Substitutions in a nanobody against a bacterial anti-sigma factor antagonist

The target was a bacterial anti-sigma factor antagonist: MSSTVSVLQPSGILDSTKVESFRQQVEEALAAGADIVLVDLQDISFIDSSGLGALVVVLKKVRAVDRRMYICSVNDQVRMLFELTSMDQVFSVLADRAEFEAKVLNAAE

The starting binder was a nanobody, numbered sequentially along its chain: AVQLQASGGGFVQPGGSLRLSCAASGFTVSNYNIGWFRQAPGKEREFVSAINGRDGSTYYADSVKGRFTISRDNSKNTVYLQMNSLRAEDTATYYCARYFLIRTPNGDYFIARNVWGQGTQVTVSS

Modelled complex:
């Protein structure tokens, strides 16, 4: 089970100019011992197709080492993108950090 | 439900010893970070000791190093705090908690305590 959470909070637009930096941050979190990676999108205004691809790539990396990734605080544009691409069925999306604490950190085994 | 119950407190003279117990239900203690915290009247809660679920590493506040020992018994799903050489300043309500270590985007760490037990009173007085 897990006891270390790394929070990533990208800002602005998640596009091709930010993809490599974002992927590196996830890898650094895993190397630092994260059991859970929480991607908090509260400061993101827009995600394009490159940004979506980066989210899929990092999810695969996290799962490859038997860890978990959650996304929270999506805005309307990001929610629509996830729904249109069916990524809402792939990503574990929570409303905000409070829901993450309630459903992930406080859950019974 | 996920619960923690601290017990084993009592009245003791300076120099004495007590062993506190933290019994867990709803989760396996060896999978999580469990810590002891204390609160004296009129003061904020402070960290005392912790045991890391992943590797079993132990941590102590400077004020208790060498006097207190944290341990766990997985067969009883219980964490213990052995308190030796007790002093008047150790008087407090002691709480155990399950917590997560949160790494922020800028690389800082803080503790998110998400399950608290009822406290147990430790009173050290002559």
């Amino acid at each position: 089970m897990s006891s270390t959470v790394s929070v990533l909070q990208p800002s602005g637009i998640l596009d091709s100019t930010k993809v490599e930096s974002f992927r590196q941050q996830v890898e650094e979190a895993l190397a630092a011992g994260a059991d859970i990676v929480l991607v908090d999108l509260q400061d993101i205004s827009f995600i394009d197709s490159s940004g979506l691809g980066a989210l899929v790539v990092v999810l695969k990396k996290v799962r490859a080492v038997d860890r978990r990734m959650y996304i929270c605080s999506v805005n309307d544009q990001v929610r629509m993108l996830f729904e249109l691409t069916s990524m809402d069925q792939v990503f574990s999306v929570l409303a905000d950090r409070a829901e993450f604490e309630a459903k992930v950190l406080n859950a019974a085994e | 439900a996920v619960q923690l119950q601290a017990s084993g407190g009592g009245f003791v003279q300076p120099g004495g010893s007590l062993r506190l117990s933290c019994a867990a239900s709803g989760f396996t203690v060896s999978n999580y970070n469990i810590g002891w915290f204390r609160q004296a009247p009129g003061k904020e809660r402070e960290f005392v000791s912790a045991i890391n679920g992943r590797d079993g590493s132990t941590y102590y506040a400077d004020s208790v190093k060498g006097r207190f020992t944290i341990s766990r018994d997985n067969s009883k799903n219980t964490v213990y705090l052995q308190m030796n050489s007790l002093r008047a300043e150790d008087t407090a309500t002691y709480y155990c908690a399950r917590y997560f270590l949160i790494r922020t985007p800028n690389g800082d760490y803080f503790i998110a305590r998400n399950v608290w037990g009822q406290g147990t009173q430790v009173t050290v007085s002559s």

All structures and outcomes here came from computational prediction, and none was measured in an experiment.

The first variant put tryptophan in place of Phe100 and leucine in place of Arg103, both in the binder's CDR3, and the modelled interaction got weaker. Phe100 had rested against the target's Ser3 and Leu105, while Arg103 had lain over target Ser6 and Ala32 and made main-chain hydrogen bonds with Val5 and Val7. The variant could not be placed reliably on the target, and the loss could not be assigned to either substitution.

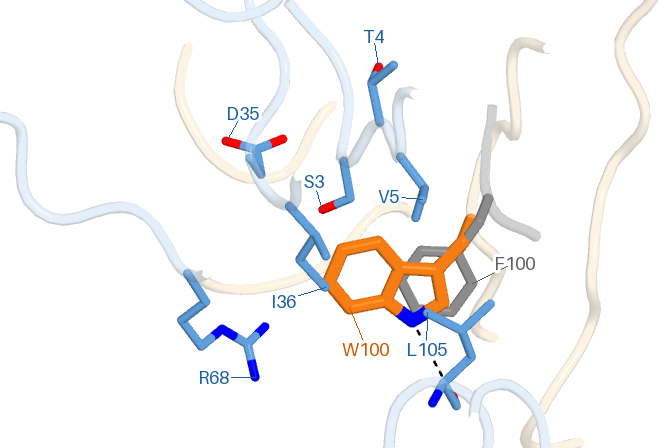
Tryptophan (orange) in place of Phe100 (gray), with target residues including Ser3, Val5, Ile36 and Leu105 in blue. These views use one predicted model apiece and draw its polar contacts as dashes; only those that persist from model to model count as bonds in the text.

Methionine in place of Phe100, on its own, also weakened the modelled interaction relative to the start. Its binding position was uncertain, but a flexible thioether may have been a poor replacement for a flat ring against the target's Ser3 and Leu105.

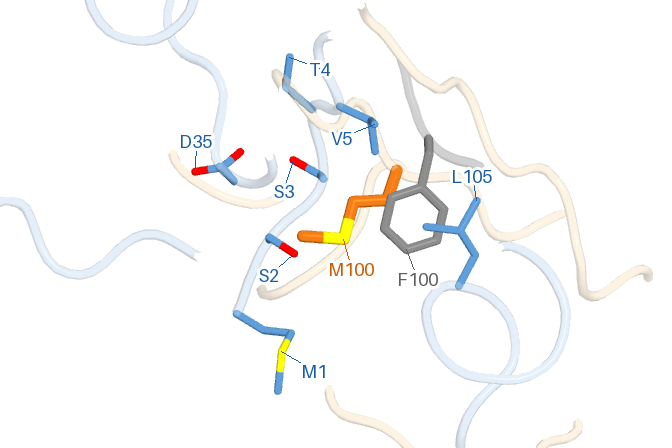
Methionine in place of Phe100, overlaid on the earlier design's pose near target Ser3, Val5 and Leu105.

With glutamate in place of Tyr109 in CDR3, the modelled interaction was weaker, and the start remained the running best. The tyrosine had only grazed the target's Ala32, and the variant had no dependable placement. So small a contact did not explain the loss.

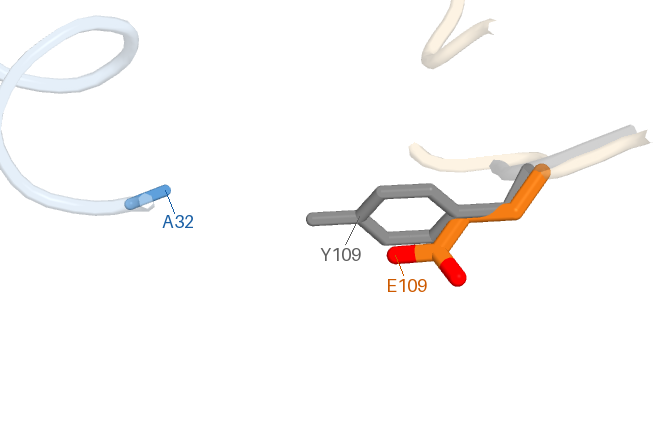
Glutamate in place of the binder's Tyr109, beside target Ala32.

Glutamate in place of Asn52 in CDR2, together with tryptophan in place of Phe100, made the modelled interaction stronger, and this variant became the running best. Position 52 had no consistent target contact with either residue. The tryptophan kept the phenylalanine's contacts with target Ser3 and Leu105, reached Thr4, Val5 and Ile36 as well, and hydrogen-bonded to the Leu105 backbone, although binder Asn114 lost its bond to target Asn106. An indole offers more surface than a phenyl ring, plus an NH donor, which plausibly suited this largely nonpolar patch between strands and helix. Still, neither substitution was tested alone, and the same tryptophan had not been enough alongside Leu103.

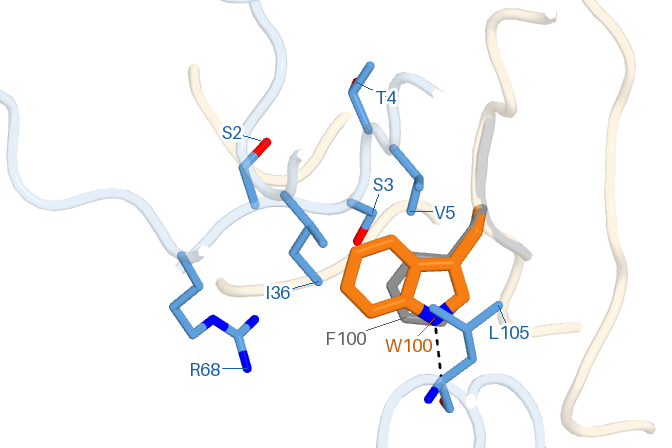
Tryptophan in place of Phe100, among target Ser3, Thr4, Val5, Ile36 and Leu105.

Tryptophan in place of Arg103 strengthened the modelled interaction and was carried forward. The main-chain bonds to target Val5 and Val7 persisted, and the ring covered Thr4 and Ala34 in addition to Ser6 and Ala32. The whole binder also shifted: its Asn33 bonded to the target's Ser3 backbone, its Arg98 formed a salt bridge with target Glu109, and its Thr104 met target Val7. In exchange, binder Val2 left target Ala108, and binder Asn31 and Tyr32 lost contacts with Glu109. The gain may have owed as much to this repositioning as to the ring.

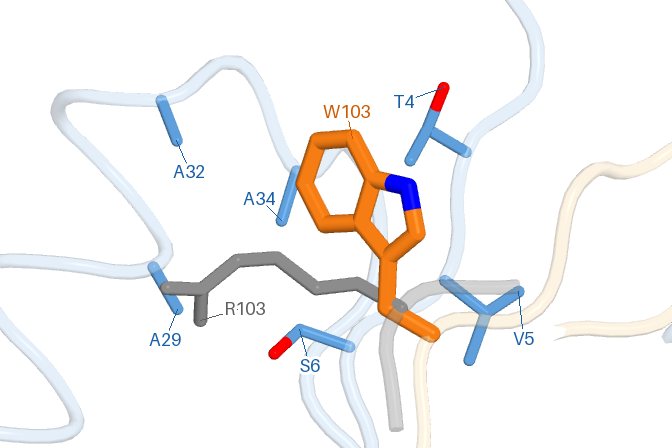
Tryptophan in place of Arg103, with target Thr4, Ser6, Ala32 and Ala34.

Next came threonine in place of Tyr99 in CDR3, which gave a stronger modelled interaction and joined the running best. Both residues merely brushed the target's Ser3, so the contacts offered no explanation. An effect of the smaller, branched side chain on loop shape was one possibility.

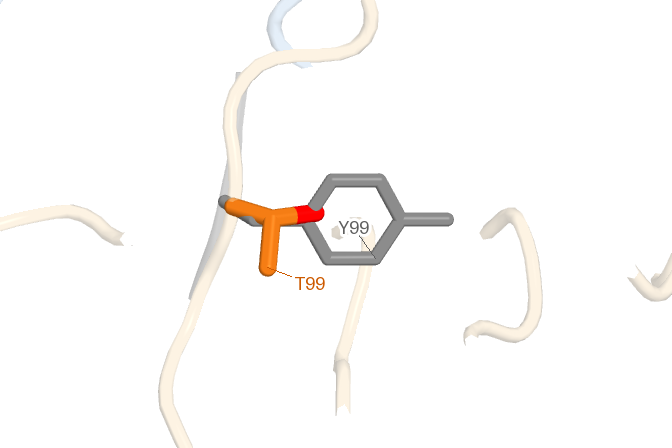
Threonine in place of Tyr99, with no target residue near enough to be drawn.

Glutamine in place of Trp103 left the modelled interaction about the same, and the tryptophan stayed. Glutamine gave up the contacts with target Ser6, Ala32 and Ala34 but retained Thr4 and the main-chain bonds to Val5 and Val7. That suggested the backbone pairing mattered more here than the area covered by the side chain.

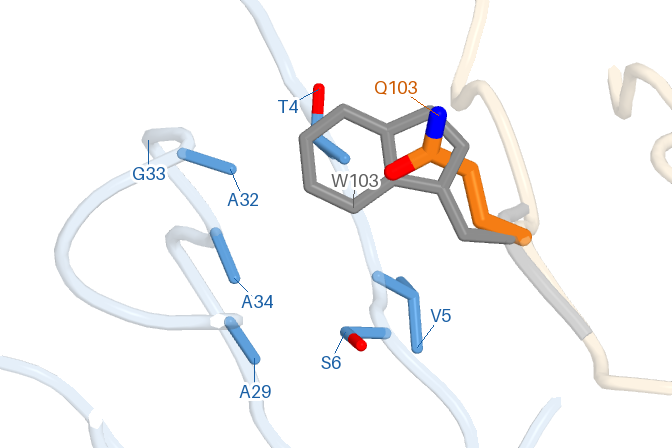
Glutamine in place of Trp103, near target Thr4, Val5, Ser6 and Ala32.

When tyrosine stood in place of Arg98, at the base of CDR3, the modelled interaction became far weaker. The arginine had formed a salt bridge with the target's C-terminal Glu109, and the variant could not be positioned with any certainty. A neutral, rigid ring cannot supply that charge pairing, which probably helped anchor the binder.

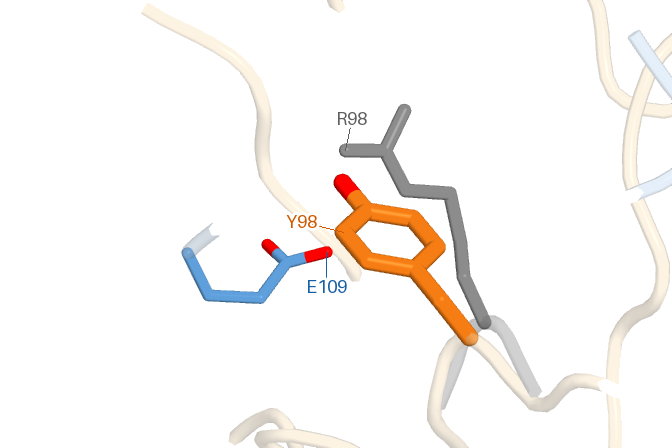
Tyrosine in place of Arg98, overlaid on the earlier design's pose beside target Glu109.

Histidine in place of Asn31 in CDR1 made no appreciable difference to the modelled interaction and was not kept. Both residues hydrogen-bonded to the target's Met1 backbone through their own main chain, a contact that asks little of the side chain.

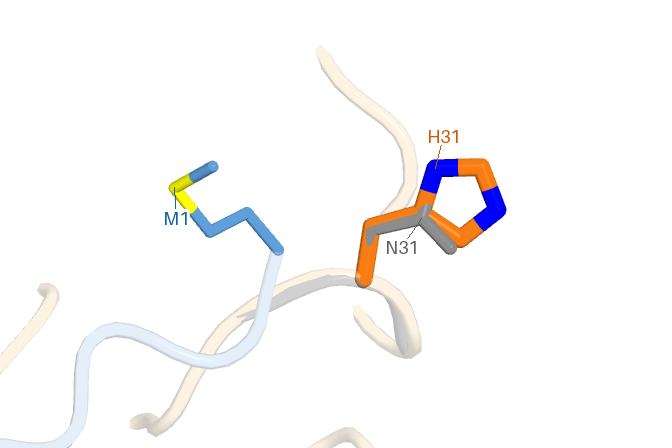
Histidine in place of Asn31, next to target Met1.

Arginine in place of Trp103 restored the starting residue, and the modelled interaction got stronger, making this the running best. Like glutamine, arginine touched target Thr4 and kept the main-chain bonds to Val5 and Val7, without the ring's contacts with Ser6, Ala32 and Ala34. The contacts did not explain why the exchange was favored in both directions. Since the earlier arginine design, the pose had shifted and Thr99 had come in, so the preference may have depended on context.

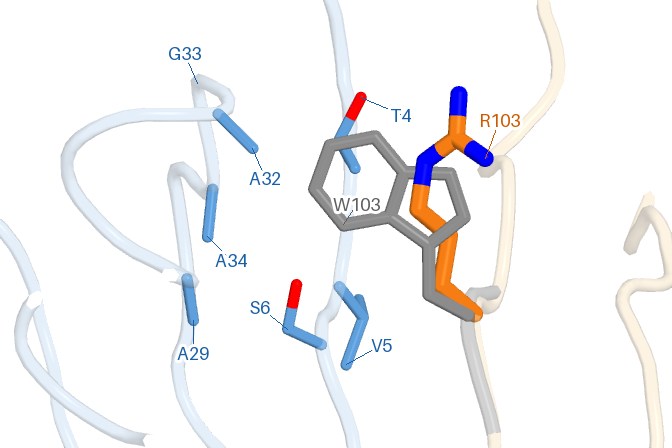
Arginine in place of Trp103, with target Thr4, Val5, Ser6, Ala32 and Ala34.

A variant combining serine in place of Asn31, tyrosine in place of Thr99 and arginine in place of Tyr109 weakened the modelled interaction. Asn31 had made main-chain bonds with target Met1 and Ser2, whereas serine scarcely reached Met1, and binder Asn33 lost its bond to the target's Ser3 backbone. Position 99 stayed marginal to the interface. Arg109 turned a hydrogen bond with target Glu101 into a salt bridge, and binder Arg54 gained a bond to the target's Gly33 backbone and a salt bridge with Asp35. The new charge pairs evidently did not compensate. Undoing the favorable Thr99 may have contributed, though this variant could not separate the effects.

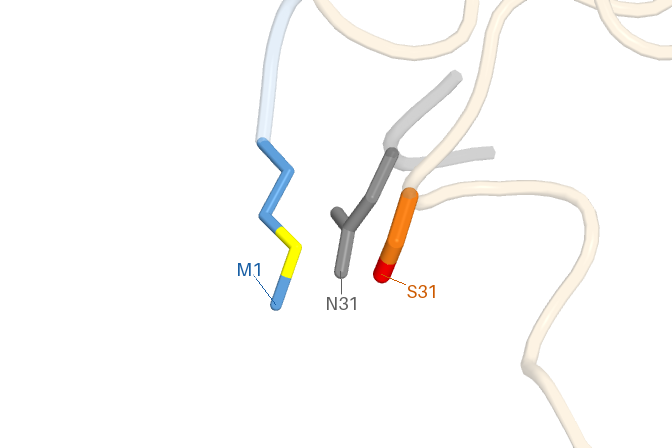
Serine in place of Asn31, one of the combined substitutions, beside target Met1.

Proline in place of Leu101 in CDR3 left the modelled interaction far weaker. Leucine had made main-chain hydrogen bonds with target Ser3 and Val5 while leaning on Thr4. Proline kept the Thr4 contact and the Val5 bond but lost the bond to Ser3, as expected of a residue without an amide hydrogen. Binder Arg103 also came off target Thr4, and binder Arg113 lost its bond to Ser3, while binder Asn33 gained contacts with Ser2. The likely cause was broken pairing between CDR3 and the target's N-terminal strand.

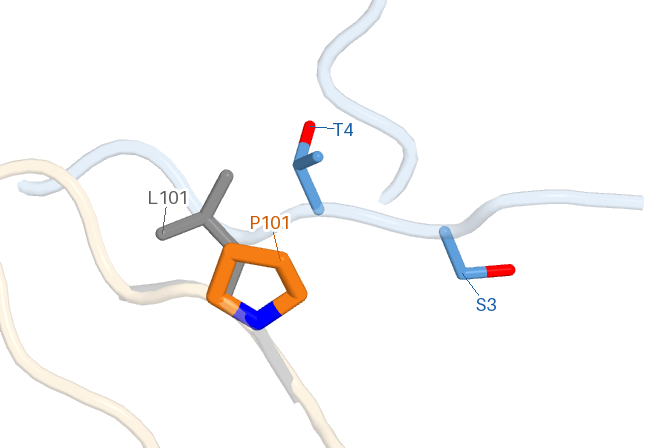
Proline in place of Leu101, alongside target Ser3 and Thr4.

Tried alone, serine in place of Asn31 left the modelled interaction essentially unchanged and was not adopted. The main-chain bond to target Met1 survived and the one to Ser2 did not. Serine by itself was therefore unlikely to account for the loss in the earlier combination.

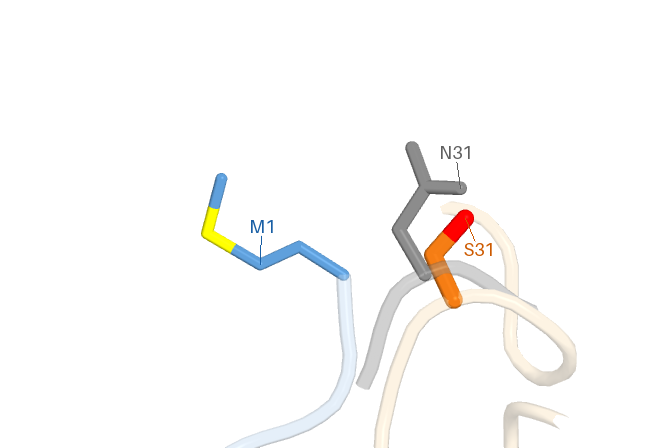
Serine in place of Asn31, with target Met1.

The modelled interaction also held level with lysine in place of Ile111 in CDR3, so the running best stood. Either side chain lay against the target's Glu101, and binder Ile102 picked up a contact with target Leu105. Despite the opposite charges, no salt bridge appeared between the lysine and the glutamate.

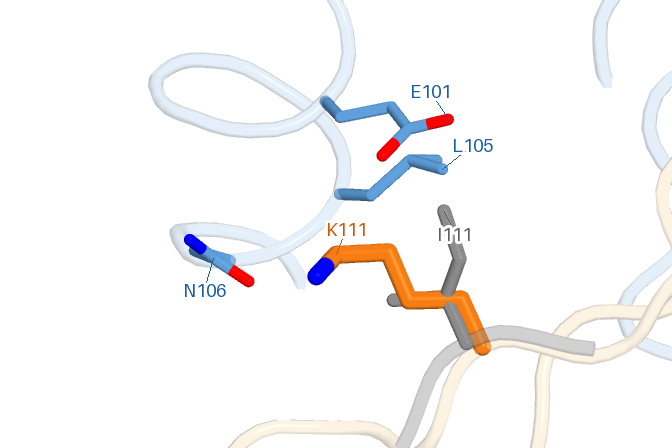
Lysine in place of Ile111, near target Glu101, Leu105 and Asn106.

Serine in place of Ala112 in CDR3 neither strengthened nor weakened the modelled interaction noticeably, and it was left out. Both residues only skimmed the target's Asn106, and the added hydroxyl found no partner on the target.

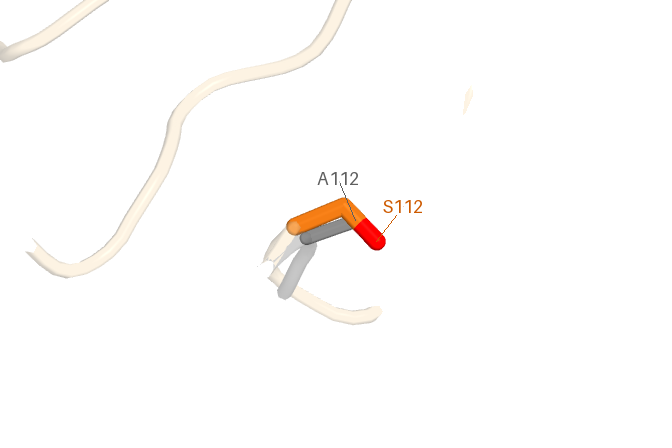
Serine in place of Ala112, with no target residue within drawing distance.

Leucine in place of Trp100, paired with glutamine in place of Leu101, made the modelled interaction much weaker. Leu100 still met target Ser3 and Leu105, but it lost Val5, Ile36 and the hydrogen bond to the Leu105 backbone. Gln101 preserved the main-chain pairing and lost the contact with target Thr4, while binder Arg113 switched its hydrogen bond from target Ser3 to the Leu105 backbone. Pairing alone thus seemed insufficient without the surrounding side-chain packing, although the share of each substitution was unresolved.

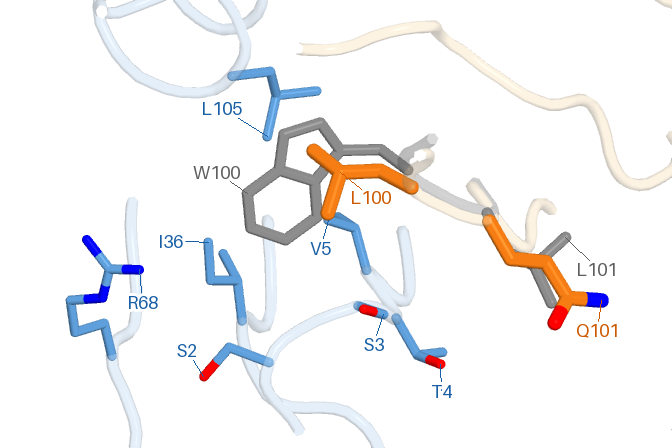
Leucine in place of Trp100 and glutamine in place of Leu101, with target Ser3, Thr4, Val5, Ile36 and Leu105.

Another variant had methionine in place of Ile102, lysine in place of Ile111 and proline in place of Ala112, all in CDR3. The modelled interaction grew stronger, and all three entered the running best. Met102 kept the contact with target Val5 and Lys111 the one with Glu101, and both now reached target Leu105. Pro112 had no lasting target contact. Binder Trp100 gained target Ala108 and binder Pro105 gained target Val7, while binder Tyr109 lost its bond to Glu101. Fuller burial of Leu105, perhaps with a loop stiffened by proline, could explain the gain. Lysine alone had been neutral, which pointed to the other substitutions or to the combination.

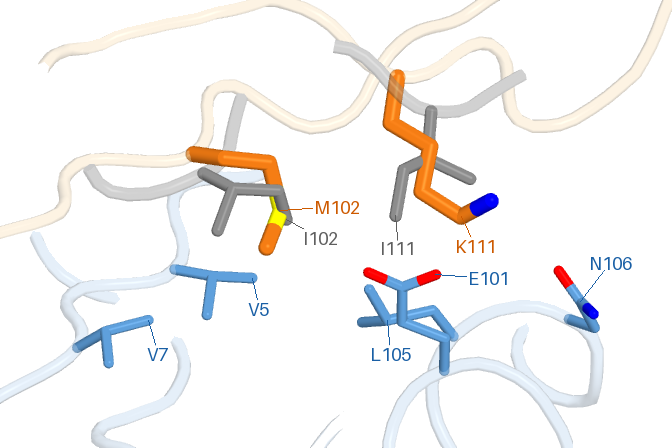
Methionine in place of Ile102 and lysine in place of Ile111, with target Val5, Val7, Glu101 and Leu105.

Serine in place of Arg54 in CDR2 produced a weaker modelled interaction. The arginine had bonded through its backbone to target Ser2 and rested against Gly33. Serine held neither contact, and binder Asn31 also lost its main-chain bond to Ser2. The long side chain may have steadied this edge of the interface by reaching the target's Gly33 loop.

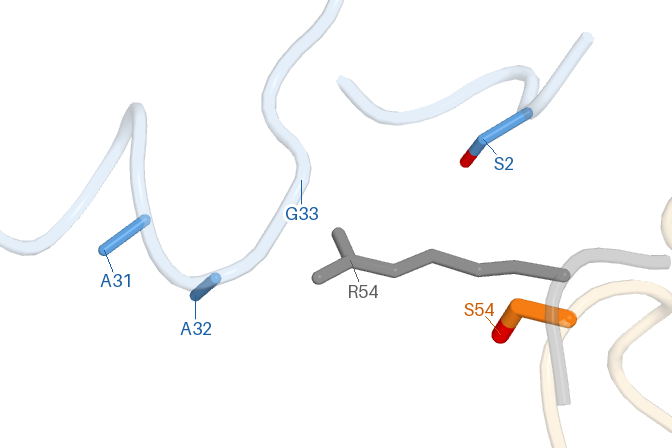
Serine in place of Arg54, near target Ser2, Ala32 and Gly33.

With glutamine in place of Thr99 and methionine in place of Arg113, both in CDR3, the modelled interaction weakened. Position 99 remained in only glancing contact with target Ser3. Arg113 had linked the two ends of the target, hydrogen-bonding to Ser3 and forming a salt bridge with Glu109, whereas methionine simply lay against Glu109. Binder Asn31 and Arg54 also lost their bonds to target Ser2. Removing the charged group was a plausible cause, but position 99 had mattered before without any change in contacts.

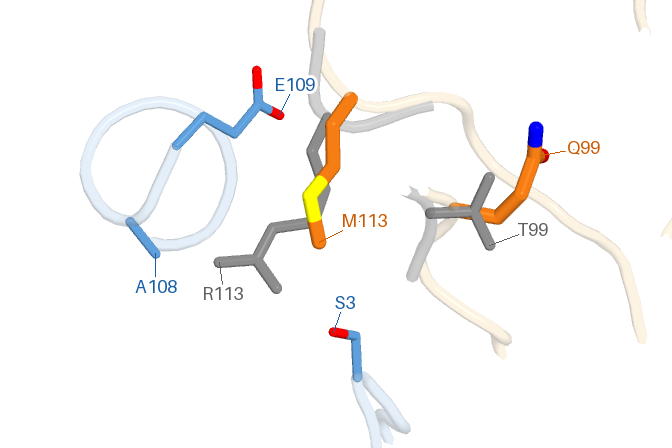
Methionine in place of Arg113 and glutamine in place of Thr99, with target Ser3, Ala108 and Glu109.

The best design overall carried glutamate in place of Asn52, threonine in place of Tyr99, tryptophan in place of Phe100, methionine in place of Ile102, lysine in place of Ile111 and proline in place of Ala112. Its modelled interaction was far stronger than that of the start, and its interface was predicted with confidence.

Its sequence was: AVQLQASGGGFVQPGGSLRLSCAASGFTVSNYNIGWFRQAPGKEREFVSAIEGRDGSTYYADSVKGRFTISRDNSKNTVYLQMNSLRAEDTATYYCARTWLMRTPNGDYFKPRNVWGQGTQVTVSS

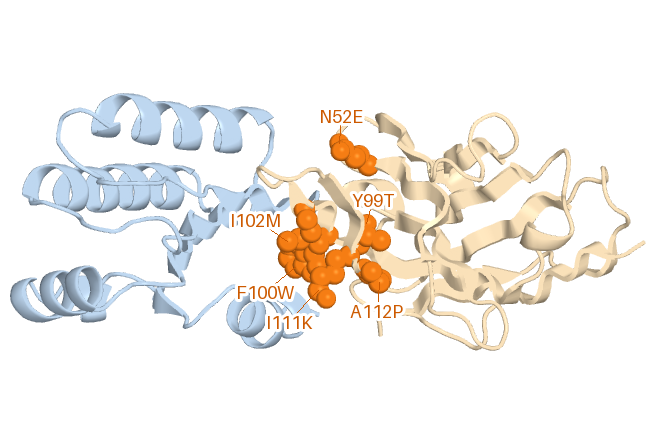
The whole final complex, with the target in pale blue, the binder in pale orange and the side chains that differ from the start as orange spheres.

Taken together, the predictions favored a binder whose CDR3 paired, backbone to backbone, with the target's Ser3, Val5 and Val7 through positions 101 and 103. Leucine at 101 supplied both an amide hydrogen and nonpolar contact. Position 103 accepted arginine, tryptophan or glutamine, with arginine preferred in the later context. Beside this pairing, the best designs had a large aromatic residue, tryptophan, at 100 against target Val5, Ile36 and Leu105. Met102, Lys111 and Pro112 were favored as a set that added packing around Leu105, and threonine was preferred at 99 for reasons the contacts did not reveal.

Around that core, the predictions favored arginines at binder positions 98 and 113 to pair with target Glu109, and another at 54 to reach target Gly33. Binder position 31 tolerated histidine or serine. They disfavored proline at 101, the loss of any of those three arginines, and the variants with a smaller, nonaromatic residue at 100 or a charged residue in place of the binder's Tyr109.